Interviewer: The target is a DUF3489 domain-containing protein from Sphingorhabdus sp.

Target sequence: MTNNTKSKSSTEKTAMPKAISTKHQQVIDLLTRDNGATLEEMSSLGNWLPHSTRAFMSVLKKKGFAINSEKVGDVRRYRIVATGTA

Starting nanobody, numbered sequentially: QVQLQESGGGLVQAGGSLRLSCAASGRVDVIIIMGWYRQAPGKERELVATILGSRLKNYADSVRGRFTIARDNAKNTVYLQMNSLNPEDTAVYYCNARIFDEDRYDLYDYWGQGTQVTVSS

Predicted starting complex, target first:
């Protein structure tokens, strides 16, 4: 191994952990913006099908995250406004 | 899968300050929220502060304005700056990380072992 695929000129990658900004964390960062995110924005960033994006939001809601939505023009935007408590 | 190591606790006089640190290791790439909870003797564990992703901070009313949570993404570490401490802040402080497990499609909590903070009057 080493190295799975592509880094810039290499055939494989190291085993070093990535920065903590994964696809899920990147989608969370969109959801925490003042204007939130649409389903399409989250799905494109995560490289997910829309149903996977909805399922991720459902998991967050089940765990106590407050996710509001608002229609802005013809699209719905989602926003995390609070986290759950233990 | 995720290990959390707290540090920074100790004894401090009322009005003083402390900074707690919690370093995460292991599968840190799956952590979506980190935070601090505390438990005083004879009481239930309560939320102190959380940080979701890189932006959304939440604080218990009892610490708002005195405590600040911050996250250093490069070090996988979260901090709790505690100012204007009073005896009611005396507790064991626990670091928490919530991870998203793609295989189970669910969130799971991991906890540190806790660090004692004692505020004398």
């Amino acid at each position: 191994m080493t190295n799975n695929t592509k880094s810039k000129s290499s055939t494989e990658k190291t085993a070093m952990p990535k920065a903590i900004s994964t696809k899920h964390q990147q989608v969370i960062d969109l959801l925490t913006r003042d204007n939130g995110a649409t389903l399409e924005e989250m799905s494109s960033l995560g490289n997910w099908l829309p149903h996977s994006t909805r399922a991720f939001m459902s998991v967050l809601k089940k765990k106590g995250f407050a996710i509001n939505s608002e229609k802005v023009g013809d699209v719905r935007r989602y926003r995390i406004v609070a986290t759950g408590t233990a | 899968q995720v290990q959390l190591q707290e540090s920074g606790g100790g004894l401090v006089q009322a009005g003083g300050s402390l900074r707690l640190s919690c370093a995460a290791s292991g599968r840190v790439d799956v952590i979506i929220i980190m935070g601090w909870y505390r438990q005083a003797p004879g009481k239930e564990r309560e939320l102190v502060a959380t940080i979701l992703g890189s932006r959304l901070k939440n604080y218990a009313d009892s610490v708002r304005g005195r405590f600040t949570i911050a996250r250093d993404n490069a070090k996988n570490t979260v901090y709790l700056q505690m100012n204007s401490l009073n005896p009611e802040d005396t507790a064991v402080y626990y670091c928490n990380a919530r991870i998203f497990d793609e295989d189970r499609y669910d969130l799971y909590d991991y906890w540190g072992q806790g660090t004692q903070v004692t505020v004398s009057s």

Designer: No experiment stands behind these structures or outcomes; all are predictions.

Interviewer: Tell me plainly whether D106V, in the binder's CDR3, helps or harms binding.

Designer: It harms predicted binding. Neither the starting design nor this mutant docks reliably, so contacts cannot say why.

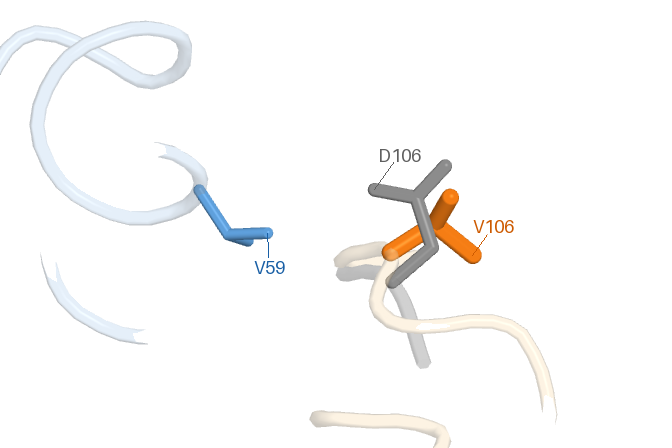
D106V near target V59, with the old side chain gray, the new one orange and target residues blue. Throughout, dashed lines are the polar contacts of just the one model drawn; the text follows the consensus of the predictions, so the two can differ.

Interviewer: Choose one label for D106I: beneficial, detrimental or neutral.

Designer: Detrimental, as predicted. This larger hydrophobic side chain also leaves the placement uncertain.

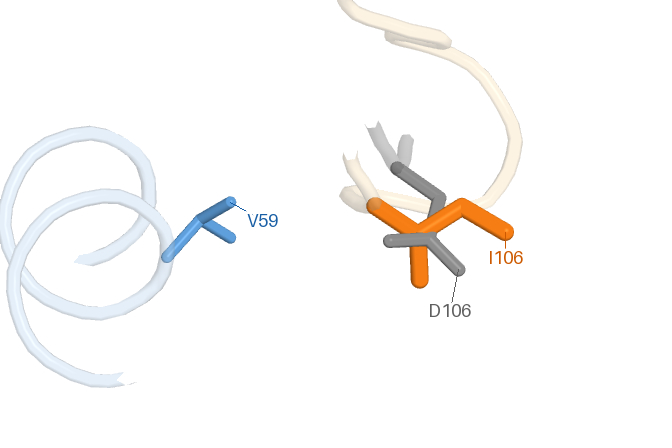
D106I near target V59.

Interviewer: Is the D106R mutant going to bind worse?

Designer: Yes, it is expected to, again without a dependable pose. Removing and reversing the charge both lose, which suggests the aspartate is useful.

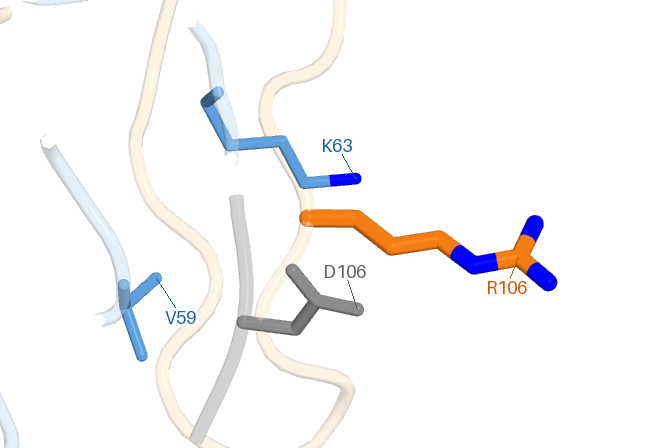
D106R near target V59 and K63.

Interviewer: I31L in CDR1 with N58D in CDR2 would impair recognition. True?

Designer: Not true; predicted recognition stays about steady. The docking remains unresolved, and the starting design is still the running best.

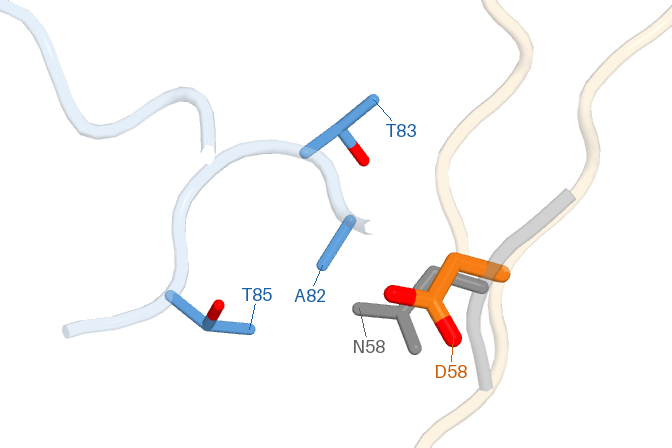
N58D near target A82, T83 and T85.

Interviewer: Can D29K, in the binder's CDR1, out-bind the running best?

Designer: Yes, by a large predicted margin, and it is carried forward. A credible pose emerges, yet K29 has no consistent contact with the target, so contacts don't explain the gain.

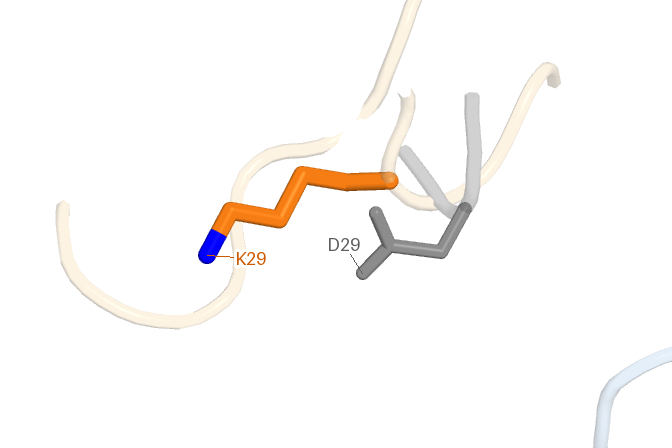
D29K, with no target residue close enough to draw.

Interviewer: Does R55Y in CDR2 with R98Y in CDR3 help or harm?

Designer: It harms modelled binding, and the pose changes. Binder R55 rests against target D29; Y55 hydrogen-bonds to it and touches T32. Binder R98 lies against target K63 and hydrogen-bonds to its backbone, whereas Y98 meets V59 instead. That lost bond may matter, but the substitutions come together.

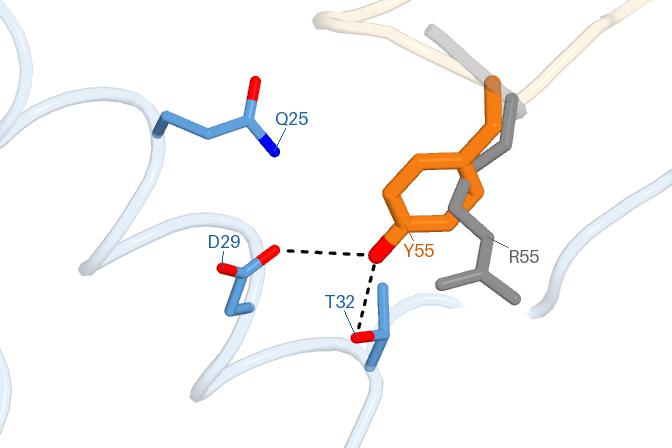
R55Y with target Q25, D29 and T32.

Interviewer: Which label fits Y105G, in CDR3?

Designer: Detrimental, by prediction. Binder Y105 covers target A55, F56 and V59 and hydrogen-bonds to the backbone of S52 and F56. Glycine only grazes V59, probably leaving this hydrophobic helix face underfilled.

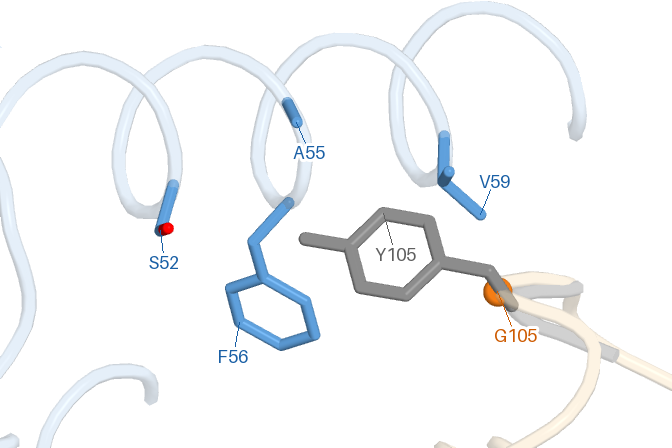
Y105G with target S52, A55, F56 and V59.

Interviewer: Will K57P in CDR2 with Y105F bind worse?

Designer: No, it is predicted to bind better, and becomes the running best. F105 gives up the hydrogen bonds but still covers target A55, F56 and V59, suggesting the ring matters more than the hydroxyl. Binder position 57 has no lasting target contact either way. Proline might stiffen the loop, but neither substitution can take sole credit.

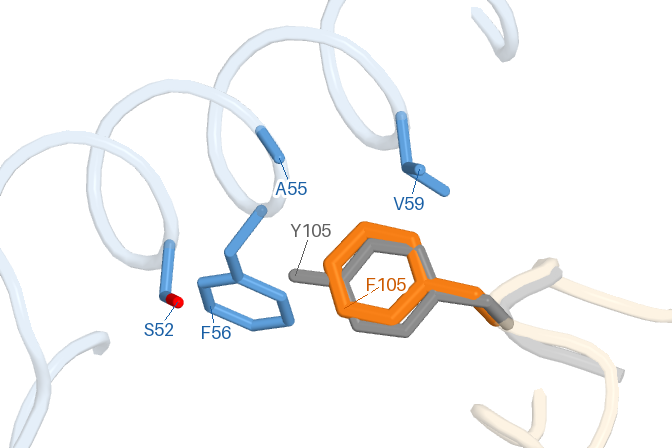
Y105F with target S52, A55, F56 and V59.

Interviewer: E102P with L107A, both in CDR3, would impair recognition. True?

Designer: True, in the prediction. P102 still touches target H24 but loses the glutamate's hydrogen bond to it. A107 retains the leucine's contact and backbone hydrogen bond with target K63. Elsewhere, binder I31 and Y37 lose bonds to target Q25 and A86, while other contacts form, including binder R71 to Q25. No single cause stands out.

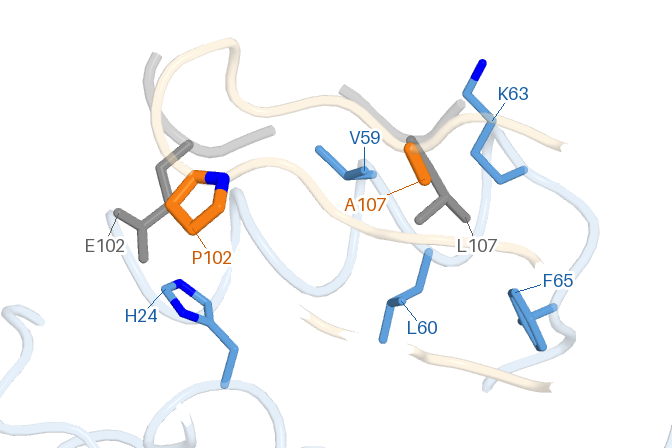
L107A and E102P with target H24, V59, L60, K63 and F65.

Interviewer: Can K29D with E102L out-bind the running best?

Designer: Yes, it is predicted to, and both are kept. The binder's restored D29 just brushes target S21, so lysine there seems dispensable in this setting. L102 lies against target H24 without the glutamate's hydrogen bond, so losing that bond need not be costly.

The pose shifts: binder I32 reaches target L60, and binder R98 and L107 reach F65, while contacts with T83 and between binder L52 and target I28 disappear. A better hydrophobic fit may explain the pair's gain.

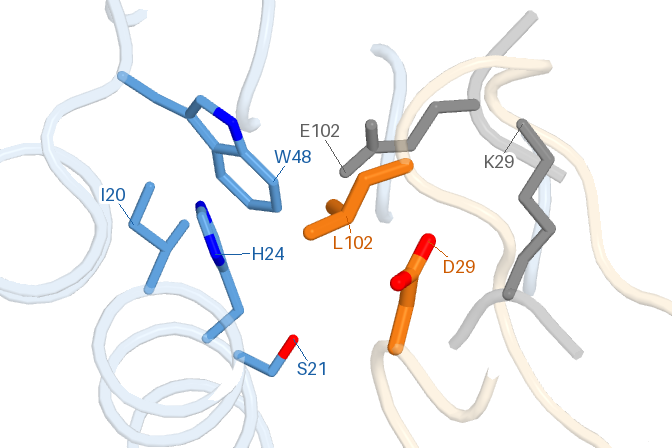
E102L and K29D with target I20, S21, H24 and W48.

Interviewer: Does S54N with R55N, in CDR2, help or harm?

Designer: It harms expected binding. Binder S54 hydrogen-bonds to target D29 through both backbone and side chain; N54 merely rests against it. N55 loses the arginine's light contact with target D29, T32 and R33. The pose moves toward T83 and T85, and binder I32 leaves target F56 and L60. Serine may be the right size to hold that aspartate.

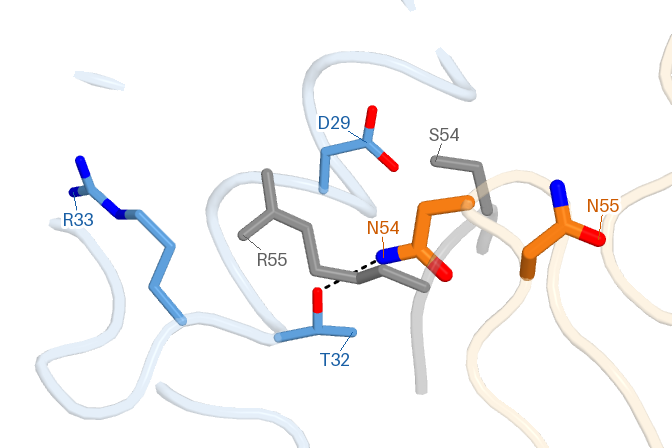
S54N and R55N with target D29, T32 and R33.

Interviewer: Choose a label for L52F with S54N, both in CDR2.

Designer: Detrimental, as computed. Binder L52 nestles among target T32, F65, I80 and A82; phenylalanine gives up A82 and adds I28 and T83. N54 again loses the hydrogen bonds to target D29. Both mutants carrying S54N lose, which casts suspicion on it without isolating it.

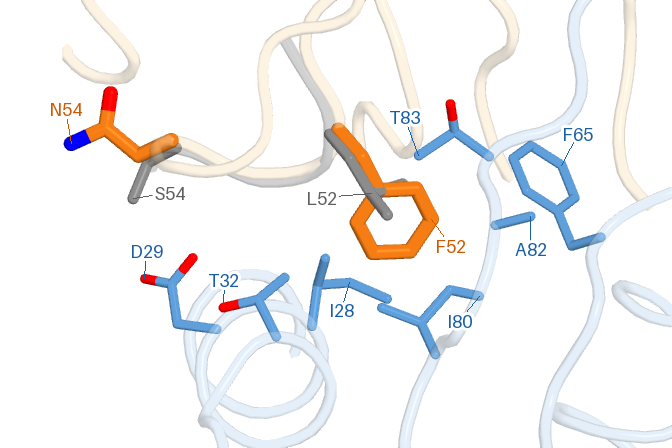
L52F and S54N with target I28, D29, T32, F65, I80, A82 and T83.

Interviewer: Is T50A, in CDR2, going to bind worse?

Designer: No, about equally in the prediction, so the running best stays. Threonine only skims target G84, and alanine makes no stable contact. Binder L52 and R98 leave target F65 while I33 and L52 gain T83, apparently an even trade.

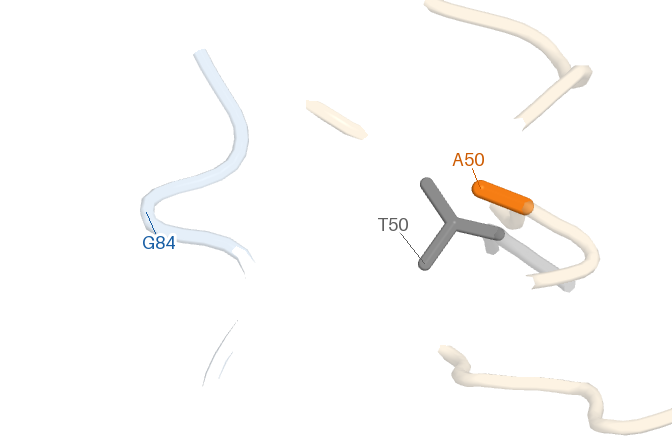
T50A near target G84.

Interviewer: F100H, in CDR3, would impair recognition. True?

Designer: True, and the predicted loss is large. Binder F100 presses against target F56 and V59; with histidine, no reliable pose remains. A smaller, polar ring probably suits this greasy patch poorly.

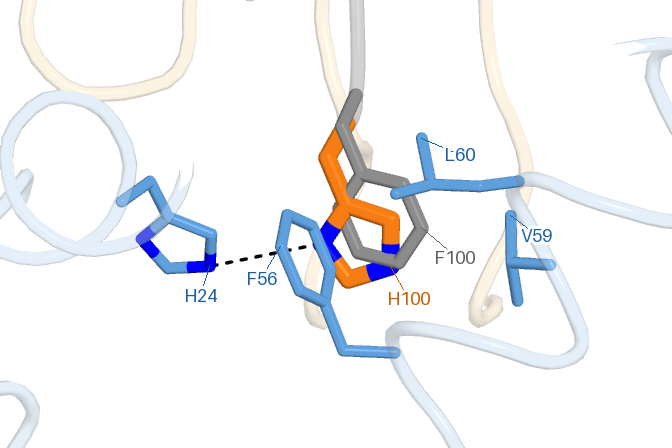
F100H with target H24, F56, V59 and L60.

Interviewer: Can I32P in CDR1 with F100I out-bind the running best?

Designer: No, it is predicted to fall far short. Binder I32 contacts target I28, F56, L60 and F65; proline keeps only F65. I100 loses F56 and scarcely reaches V59 and L60. The pose shifts, adding bonds to target D29 but breaking binder R98's bond to K63. Both substitutions thin the hydrophobic center, a likely cause.

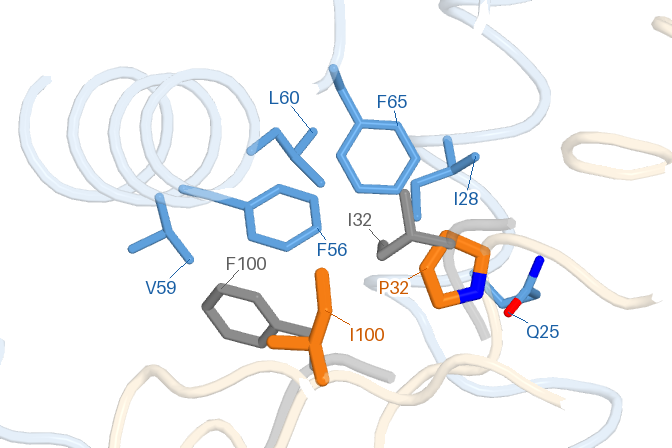
I32P and F100I with target Q25, I28, F56, V59, L60 and F65.

Interviewer: Plainly, does F105R with D106S help or harm?

Designer: It greatly harms predicted binding, and the docking becomes uncertain. In the running best, binder F105 sits against target W48, A55 and F56, and D106 forms a salt bridge with target K63. This mutant puts a charge where the ring was and removes the lysine's partner; either could be costly.

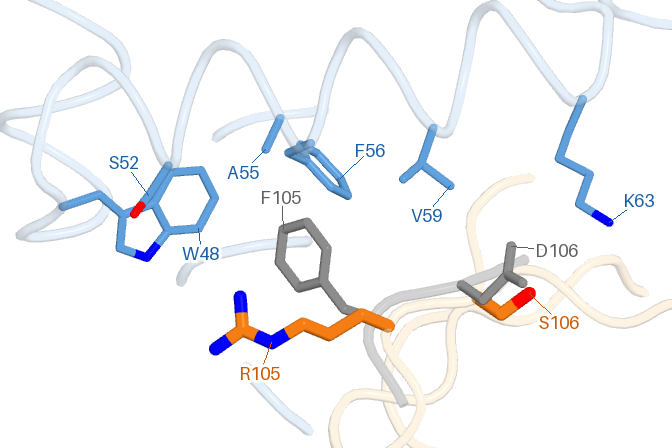
F105R and D106S with target W48, S52, A55, F56, V59 and K63.

Interviewer: What label does R98I with L107R get?

Designer: Strongly detrimental, by prediction. I98 still touches target F65 but cannot hydrogen-bond to the K63 backbone. R107 stays against K63 and F65, trading its backbone bond to K63 for a bond to the G64 backbone. The pose shifts, and CDR1 loses contacts with target H24, Q25 and F56. New contacts, including a salt bridge from binder R55 to target D34, apparently don't compensate.

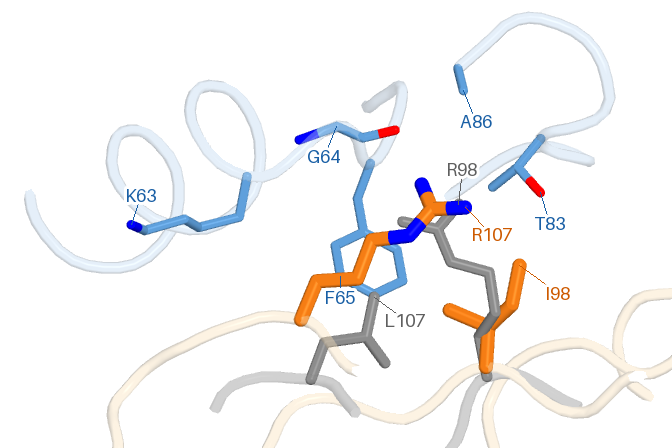
L107R and R98I with target K63, G64, F65, T83 and A86.

Interviewer: Will R98I alone bind worse?

Designer: Yes, far worse in the prediction, with no trustworthy pose. This isolates the arginine's importance. Its long side chain can both lie on target F65 and bond to the K63 backbone, a bond that neither the isoleucine nor the earlier tyrosine supplies.

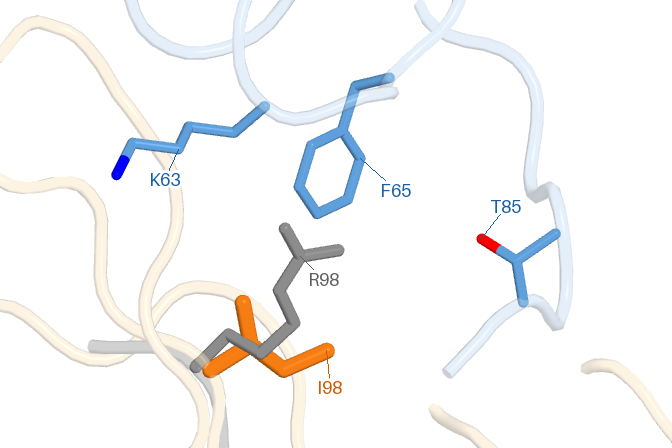
R98I with target K63, F65 and T85.

Interviewer: G53R in CDR2 with L107I would impair recognition. True?

Designer: True, severely, as modelled, and the placement becomes unreliable. Binder G53 sits close to target Q25, I28 and D29, where arginine may not fit. Isoleucine's branching might also disturb L107's fit against target K63 and F65. The effects cannot be separated.

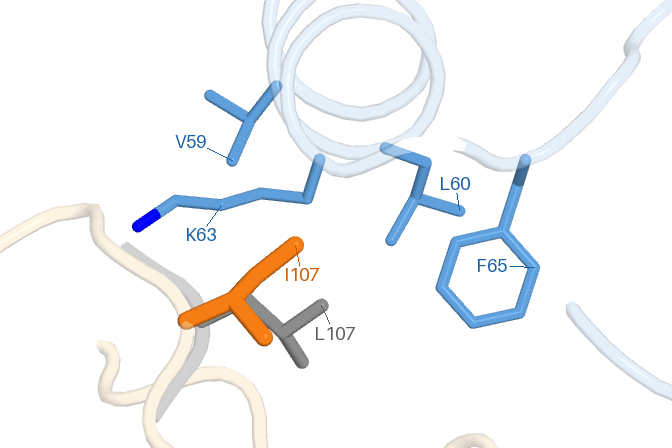
L107I with target V59, L60, K63 and F65.

Interviewer: Which design is best overall?

Designer: The one carrying K57P, E102L and Y105F, with binder position 29 back to aspartate. It has a confident modelled interface and is predicted to bind far better than the start.

Its sequence: QVQLQESGGGLVQAGGSLRLSCAASGRVDVIIIMGWYRQAPGKERELVATILGSRLPNYADSVRGRFTIARDNAKNTVYLQMNSLNPEDTAVYYCNARIFDLDRFDLYDYWGQGTQVTVSS

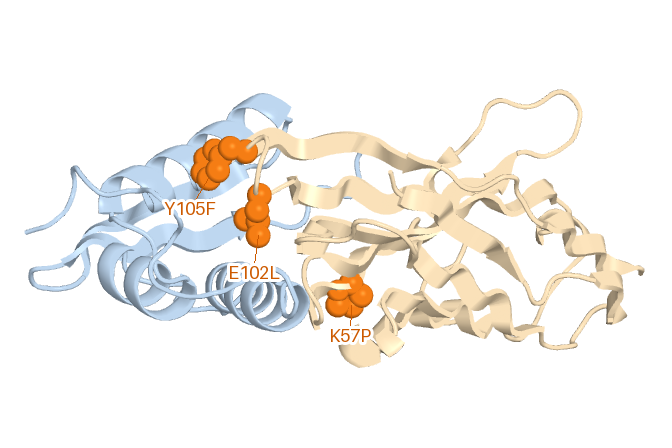
The final complex, with target pale blue, binder pale orange and side chains that differ from the start as orange spheres.

Interviewer: What does this target want from a binder?

Designer: The predictions favor hydrophobic cover of the target's I28, F56, V59, L60 and F65, supplied by binder I32, F100 and L107. They favor another aromatic ring at binder 105 against target W48, A55 and F56, and accommodate leucines at 52 and 102 against target I80 and H24, respectively.

Around that center, they favor arginine at binder 98 for the target's K63 backbone, aspartate at 106 for its positive charge and, less certainly, serine at 54 for target D29. Binder I31 and R71 also hydrogen-bond to target Q25, while position 50 tolerates alanine.

The clearest things to avoid are histidine at 100, isoleucine at 98, glycine at 105 and replacing D106. Proline at 32, bulk at 53 and asparagine at 54 are also suspect, though that evidence comes only from paired substitutions.